Designing a minibinder against a zinc/iron-chelating domain protein

The target is a zinc/iron-chelating domain-containing protein from Cystobacterineae.

Target sequence: MKLAEETPGSGDLRIAWRRAVTETKAVLQKADAAWSRHGCPASGECCQLSVTKRQPFLWPSEWKLLEEQLKRSRRPMPAPRPDGACPFLDAQGKRCTVYESRPFGCRTFFCHRITGPAKVPSEDTNTLLDRLAALNLAVDAEAAPRAMLEWCADAEP

Starting binder, 65 residues: MKLTKKEKKYLKKRVIKLLRKQGQKVKNVQVYPAPKNKLAVVVIYEDGSLDLERFDLKFFDLSNI

This is the structural model for those sequences.
Amino acid sequence: MKLAEETPGSGDLRIAWRRAVTETKAVLQKADAAWSRHGCPASGECCQLSVTKRQPFLWPSEWKLLEEQLKRSRRPMPAPRPDGACPFLDAQGKRCTVYESRPFGCRTFFCHRITGPAKVPSEDTNTLLDRLAALNLAVDAEAAPRAMLEWCADAEP
Amino acid sequence: MKLTKKEKKYLKKRVIKLLRKQGQKVKNVQVYPAPKNKLAVVVIYEDGSLDLERFDLKFFDLSNI
Repeated sequence: MKLAEETPGSGDLRIAWRRAVTETKAVLQKADAAWSRHGCPASGECCQLSVTKRQPFLWPSEWKLLEEQLKRSRRPMPAPRPDGACPFLDAQGKRCTVYESRPFGCRTFFCHRITGPAKVPSEDTNTLLDRLAALNLAVDAEAAPRAMLEWCADAEP
Repeated sequence: MKLTKKEKKYLKKRVIKLLRKQGQKVKNVQVYPAPKNKLAVVVIYEDGSLDLERFDLKFFDLSNI
């Protein structure tokens, strides 16, 4: 008795992901509100992955949001960089070219050049991360966060 | 695959212990199953920064959890 289950309308899944992406954007905006006292200094630090030794990670809904920005801007997926930095870092090594659609971890990153009273992100980090996970798992029980470079590599040819 | 609540609690404790033993200032972690029998770990550091780590689930013995 799997025929109806195997063929849920592709429109239903598309609607579920569209809603998850919209709600993901709201989660990411709350992260900005909690941590965005520090504007982006255009230092490129969060995107210099070989230097930070940390990976921005994305849930599928975050990746879809980023893909939507590329489509709106009529831009192709960027090629891997020779320096190993995030492919979305601009040519000058200064700014993220998909800044509007930055994943959660890129919004909470401490840049060494942040001025003013930098402080530890608020206690609602766990709550926002839990909500982000729940949005994805409700659509796809197999969803998992993946590193930015992994997403970008899979999106190549 | 899905992790039970008991399995998640066990894995979180084990991962935090491992990372702290390595000298990392970990505040909390969140764990998720991932393809190829891996564990995806979102690491929350004391300074508020985030990272993603991967572990082989076989490293952890879940048979008694």

The target's site combines nonpolar residues, including Phe57, Trp59, Phe104, Leu129 and Pro145, with charged Arg54, Asp130 and Glu150. The binder meets these helices and loops with three strands. All structures and binding outcomes described here are computed, not measured. Each design mutates the best binder so far, called the reference.

The first design is Tyr32Met/Tyr45Glu/Asp51His. Binder Tyr32 lies against target Trp59, Ala133 and Pro145; Tyr45 and Asp51 touch target Arg54, and Asp51 hydrogen-bonds to the target's Gln55 backbone. The design comes out far behind in the prediction. Glu45 gains a salt bridge to target Arg54, which apparently cannot offset losses that include the Ala133 contact and Gln55 bond.

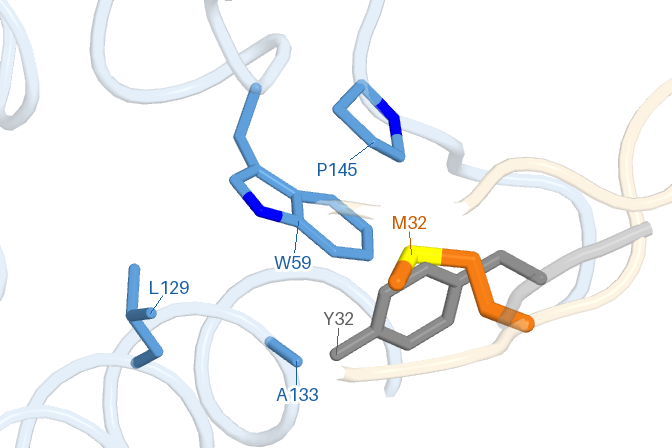
Tyr32Met beside target Trp59, Ala133 and Pro145, with the old side chain gray, the new orange and target residues blue. These views use one predicted model apiece and draw its polar contacts as dashes; the description keeps to bonds found in a majority of the models.

Leu52Lys/Glu53Lys/Arg54Thr alters the third strand. Leu52 touches target Phe57 and Pro145 through Ala147, Glu53 has no lasting contact, and binder Arg54 pairs with target Glu150. Binding is far less likely, by the model. The salt bridge disappears, and Lys52, despite a backbone bond to target Gln55, retains only Phe57 for packing. Lost nonpolar contact probably contributes.

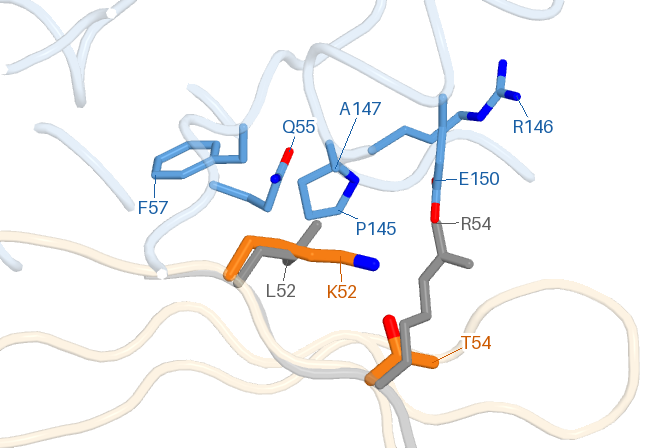
Leu52Lys/Arg54Thr near target Phe57, Pro145 and Glu150.

In Ile44Val/Gly48Tyr/Leu50Val, the original isoleucine touches target Thr125 and Leu129, the glycine grazes the site, and the leucine meets target Phe57, Phe104 and Gly105. The prediction is about level. Tyr48 reaches target Trp35, Val120 and Pro121, perhaps compensating for the shorter valines.

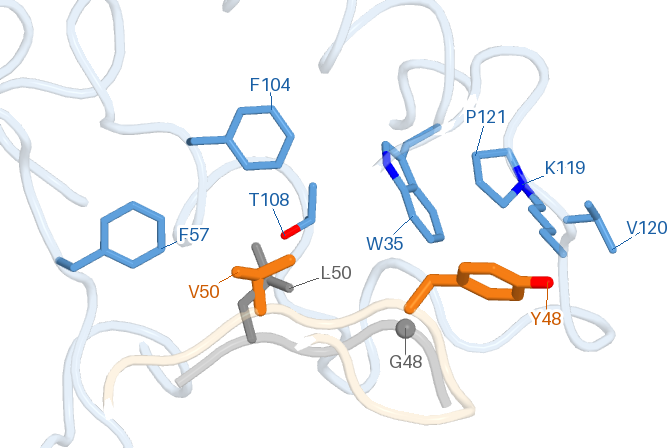
Leu50Val/Gly48Tyr with target Trp35, Phe57, Phe104 and Val120.

Val42Ile/Asp51Ser/Leu52Ile changes two residues touching target Phe57 and the aspartate bonded to target Gln55. It comes out ahead in the prediction and becomes the reference. Ile42 additionally reaches target Pro145, Ser51 preserves the hydrogen bond, and Ile52 adds packing and a backbone-to-backbone bond with Gln55. Isoleucine's branching suits strands and may improve the fit, although no mutation is tested alone.

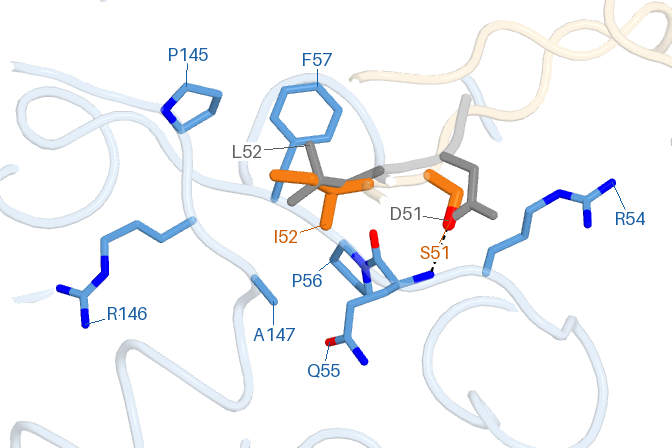
Leu52Ile/Asp51Ser beside target Arg54, Gln55, Phe57 and Pro145.

Ile42Tyr/Ser49Gln/Ile52Tyr replaces both new isoleucines and a serine hydrogen-bonded to target Arg54. By the model, it is far less likely to bind. Neither tyrosine reaches target Pro145, and the serine's bond and residue 52's backbone bond vanish. The rings may be too bulky here.

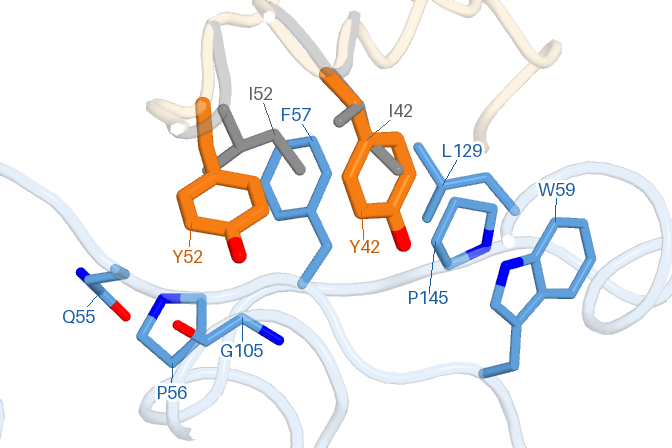
Ile52Tyr/Ile42Tyr near target Gln55, Phe57 and Leu129, with the old binder overlaid on the new pose.

Tyr32Phe/Ala40Val/Tyr45His/Arg54Ser changes two neighbors of target Pro145 and partners of target Arg54 and Glu150. This design falls behind in the prediction. The first three positions keep their packing, but the Glu150 salt bridge and binder Ser51's hydrogen bond are lost, which may explain the decline.

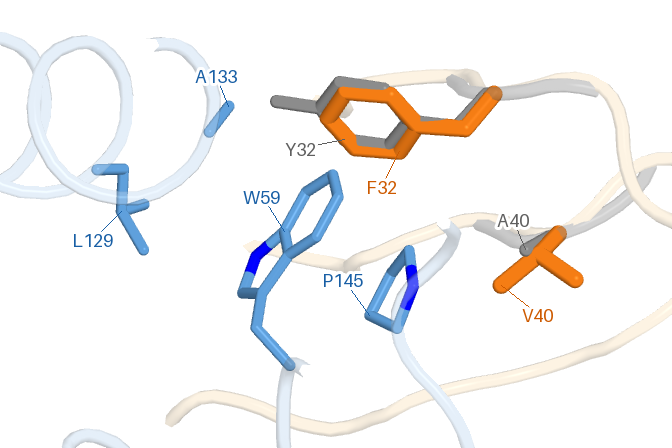
Tyr32Phe/Ala40Val with target Trp59, Ala133 and Pro145.

Next comes Gln30Lys/Ser51Asn/Asp56Pro. Gln30 touches target Leu129 and hydrogen-bonds to target Asp130, Ser51 bonds to target Gln55, and Asp56 has no stable partner. The design is about as likely to bind, by the model, and is set aside. Lys30 forms a salt bridge with Asp130 and Asn51 keeps the serine's bond, so the polar exchanges may be roughly even.

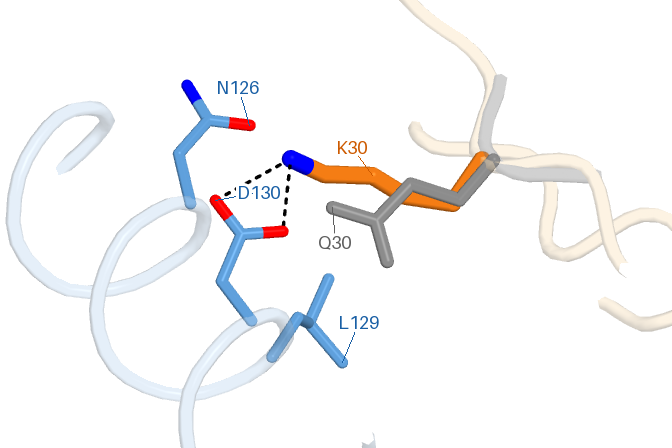
Gln30Lys beside target Asn126, Leu129 and Asp130.

Lys2Tyr/Ile42Tyr/Ser51Tyr/Ile52Val replaces a noncontacting lysine and three residues spanning target Gln55, Phe57 and Pro145. The prediction puts it far behind. Positions 51 and 52 lose their Gln55 bonds, and positions 42 and 52 leave Pro145, suggesting that these side chain sizes fit poorly.

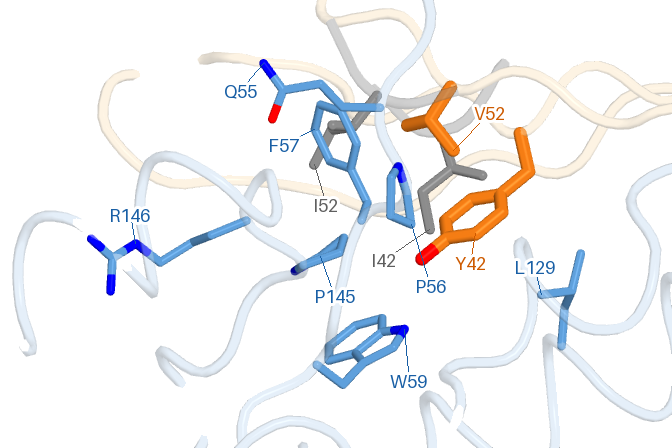
Ile52Val/Ile42Tyr near target Phe57, Leu129 and Pro145.

In Ala34Trp/Asp47Tyr/Ser49Met, the alanine brushes target Ala144, while the aspartate and serine hold target Arg54 through a salt bridge and hydrogen bond. Binding becomes far less likely, by the model. Trp34 and Met49 add packing, but both polar links disappear. Nonpolar contact seems a poor substitute around this arginine.

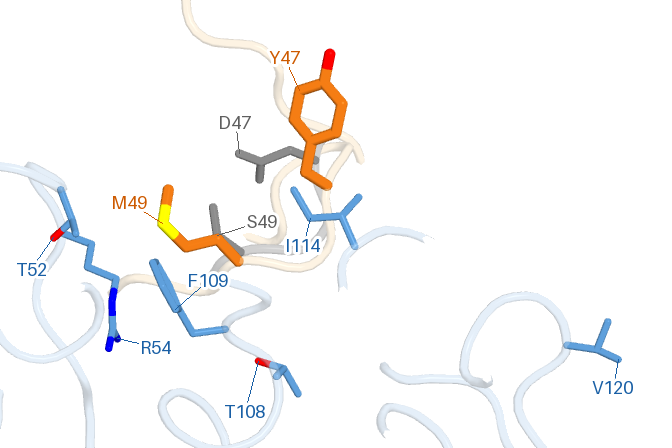
Ser49Met/Asp47Tyr beside target Arg54 and Phe109.

Tyr32Glu/Ala34Lys/Leu50Gln/Ser51Ala changes residues beside target Trp59, Ala144, Phe104 and Gln55, respectively. It comes out far behind in the prediction, with no reliable placement on the target. New contacts cannot be assigned, though burying polar groups against nonpolar surfaces is generally costly.

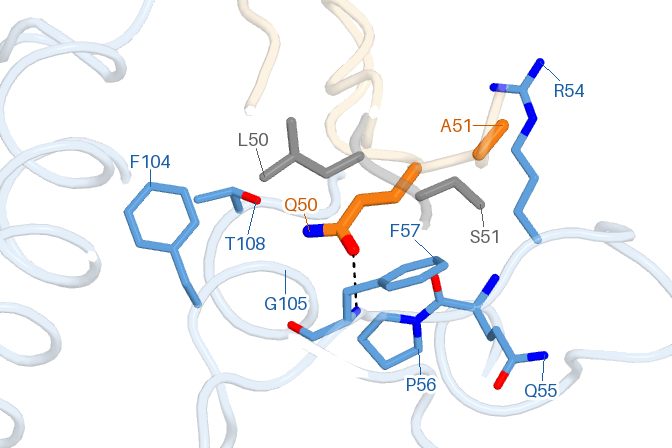
Leu50Gln/Ser51Ala with target Gln55, Phe57 and Phe104.

Gly48Tyr/Leu50Lys/Ser51Leu/Ile52Asp changes the glycine skimming target Val120 and the stretch lying along target Gln55 and Phe57. The result is far less likely to bind, by the model. The binder shifts, with Leu51 and Asp52 making backbone bonds to target Phe110 and Asp52 pairing with target Arg54. The new charges plausibly drive the strand off its nonpolar patch.

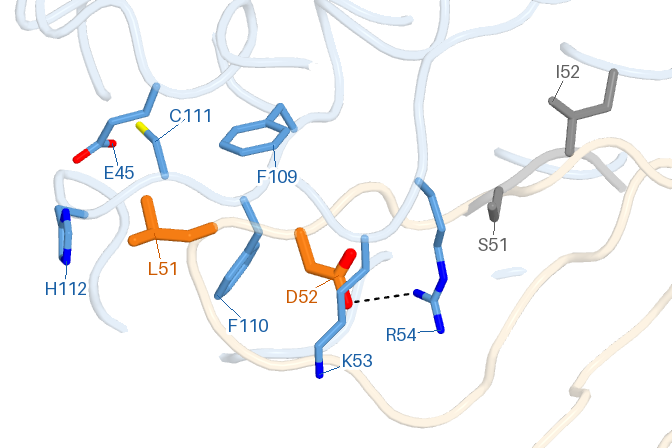
Ile52Asp/Ser51Leu near target Arg54, Phe109 and Phe110, with the old binder overlaid on the new pose.

Met1Asn/Gln30Lys/Lys36Gly/Arg54Lys replaces a methionine whose backbone bonds to target Glu142, a noncontacting loop lysine, and the partners of target Asp130 and Glu150. It comes out ahead in the prediction, and all four mutations enter the reference. Lys30 and Lys54 form salt bridges with those two partners, while Asn1 only grazes Glu142. Gln30Lys brought no net gain in its earlier combination, so the contacts leave the cause unclear.

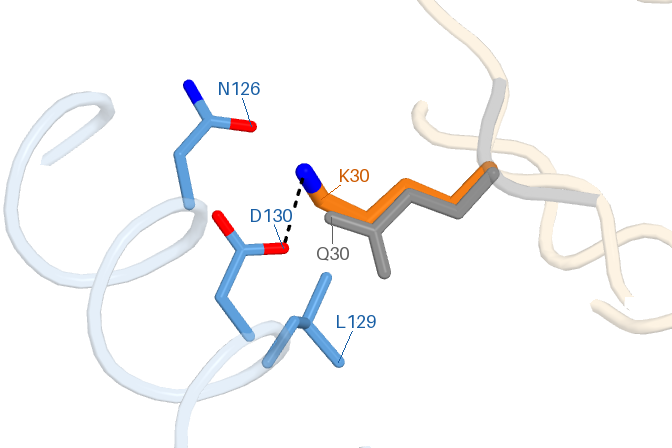
Gln30Lys with target Asn126, Leu129 and Asp130.

Asn1Gln/Lys27Glu/Tyr32Glu/Leu50Ala alters that asparagine, a lysine hydrogen-bonded to target Ser122, and the residues covering target Trp59 and Phe104. This binder is less likely to bind, by the model. The Ser122 bond goes, Glu32 loses target Ala133, and Ala50 scarcely reaches the surface. Reduced packing is a likely contributor.

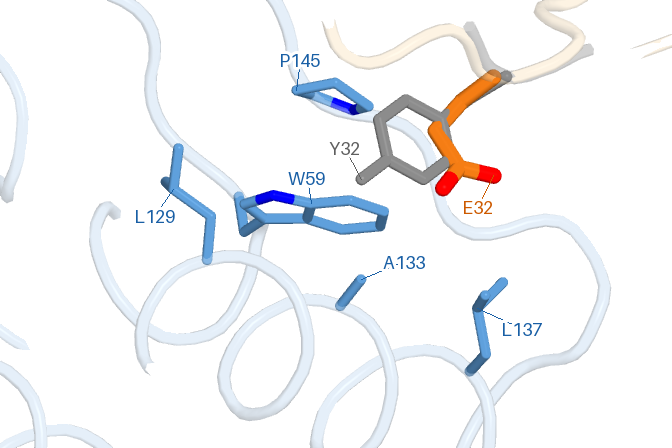
Tyr32Glu beside target Trp59, Ala133 and Pro145.

Tyr32Lys/Glu46Asp/Lys54Arg changes the same tyrosine, a glutamate brushing target Val120, and the partner of target Glu150. It lands far behind in the prediction, without a dependable binding arrangement. Since earlier references carried arginine at position 54, and Glu46 is peripheral, losing the aromatic ring is the likeliest cause.

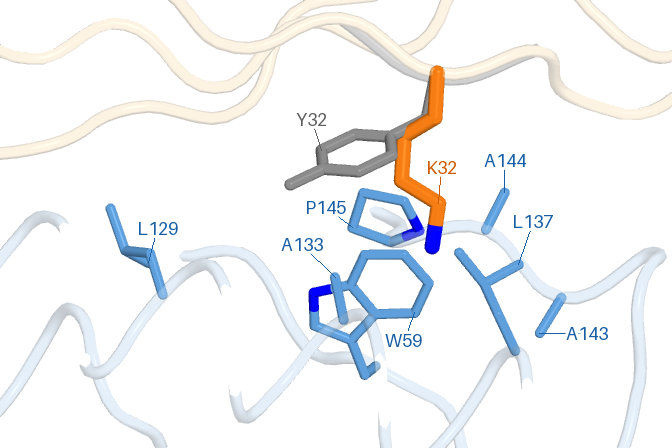
Tyr32Lys overlaid on the earlier design's pose, near target Trp59, Ala133 and Pro145.

In Asn28Lys/Ala34Ile/Ile42Tyr/Lys54Asn, the first two original residues lightly touch target Asn126 and Ala144. Ile42 contacts target Phe57, Leu129 and Pro145, and Lys54 pairs with target Glu150. The model makes binding far less likely and cannot place the binder with confidence. Tyrosine at position 42 is again suspect, although never isolated.

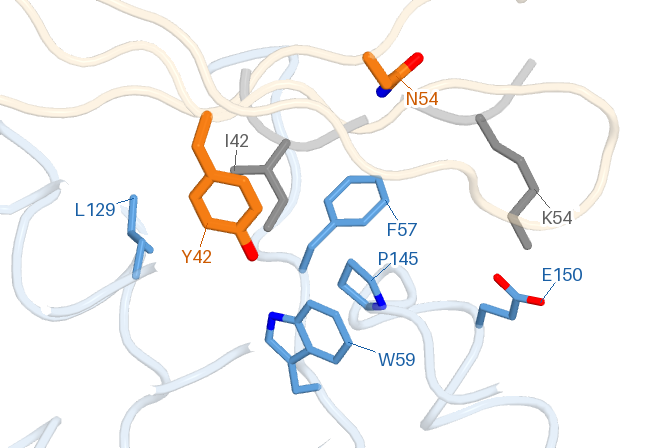
Ile42Tyr/Lys54Asn with target Phe57, Leu129, Pro145 and Glu150.

Val15Ser/Pro33Ala/Lys54Thr changes a noncontacting helix residue, a proline grazing target Ala143 and Ala144, and the lysine paired with target Glu150. It comes out about even in the prediction, and the reference stays. The salt bridge and binder Ser51's hydrogen bond both disappear, suggesting that neither is essential here.

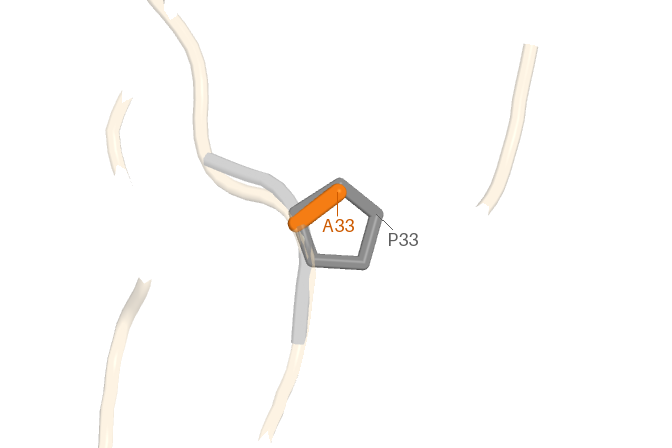
Pro33Ala, with no target residue near enough to draw.

Gln22Glu/Ile52Leu/Lys58Ser replaces two residues without lasting contacts and the isoleucine against target Gln55 and Phe57. Binding is about equally likely, by the model, so the reference is kept. Leu52 preserves the backbone bond and most of the packing, suggesting that either isomer fits.

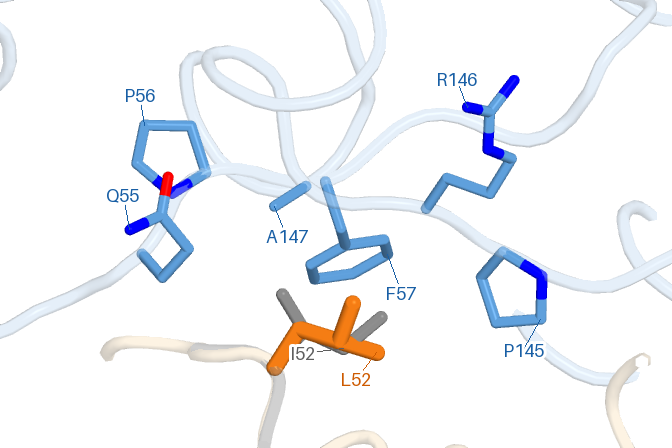
Ile52Leu beside target Gln55, Phe57 and Pro145.

The best design overall carries Met1Asn/Gln30Lys/Lys36Gly/Val42Ile/Asp51Ser/Leu52Ile/Arg54Lys and comes out far ahead of the starting binder in the prediction.

Final sequence: NKLTKKEKKYLKKRVIKLLRKQGQKVKNVKVYPAPGNKLAVIVIYEDGSLSIEKFDLKFFDLSNI

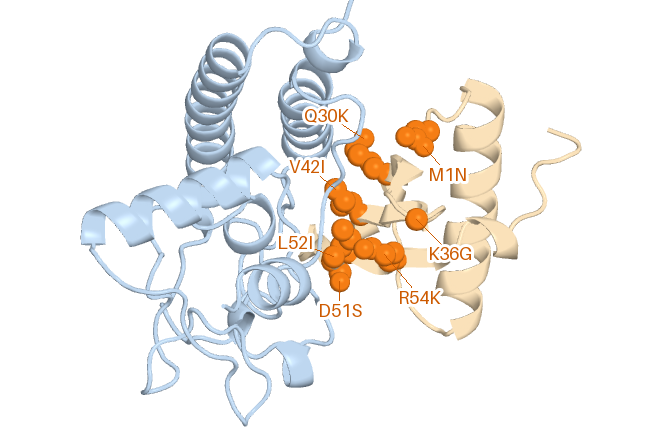
The final complex, with the target pale blue, the binder pale orange and side chains changed from the start as orange spheres.

The predictions favor a binder whose strands present medium-sized aliphatic side chains to target Phe57, Phe104, Leu129 and Pro145: isoleucine at 42, leucine or possibly valine at 50, and isoleucine or leucine at 52, whose backbone bonds to target Gln55. They also favor retaining aromatic Tyr32 against target Trp59, Ala133 and Pro145.

Around this center, the favored binder offers Asp47 and Ser49 to target Arg54 and keeps a small polar residue at 51. Its Lys30 and Lys54 complement target Asp130 and Glu150, although neither salt bridge appears decisive alone. With the caution that every mutation is judged in combination, the predictions argue against charges at binder positions 32, 50 and 52, bulky rings at 42, 51 and 52, and trading the polar partners of target Arg54 for nonpolar bulk.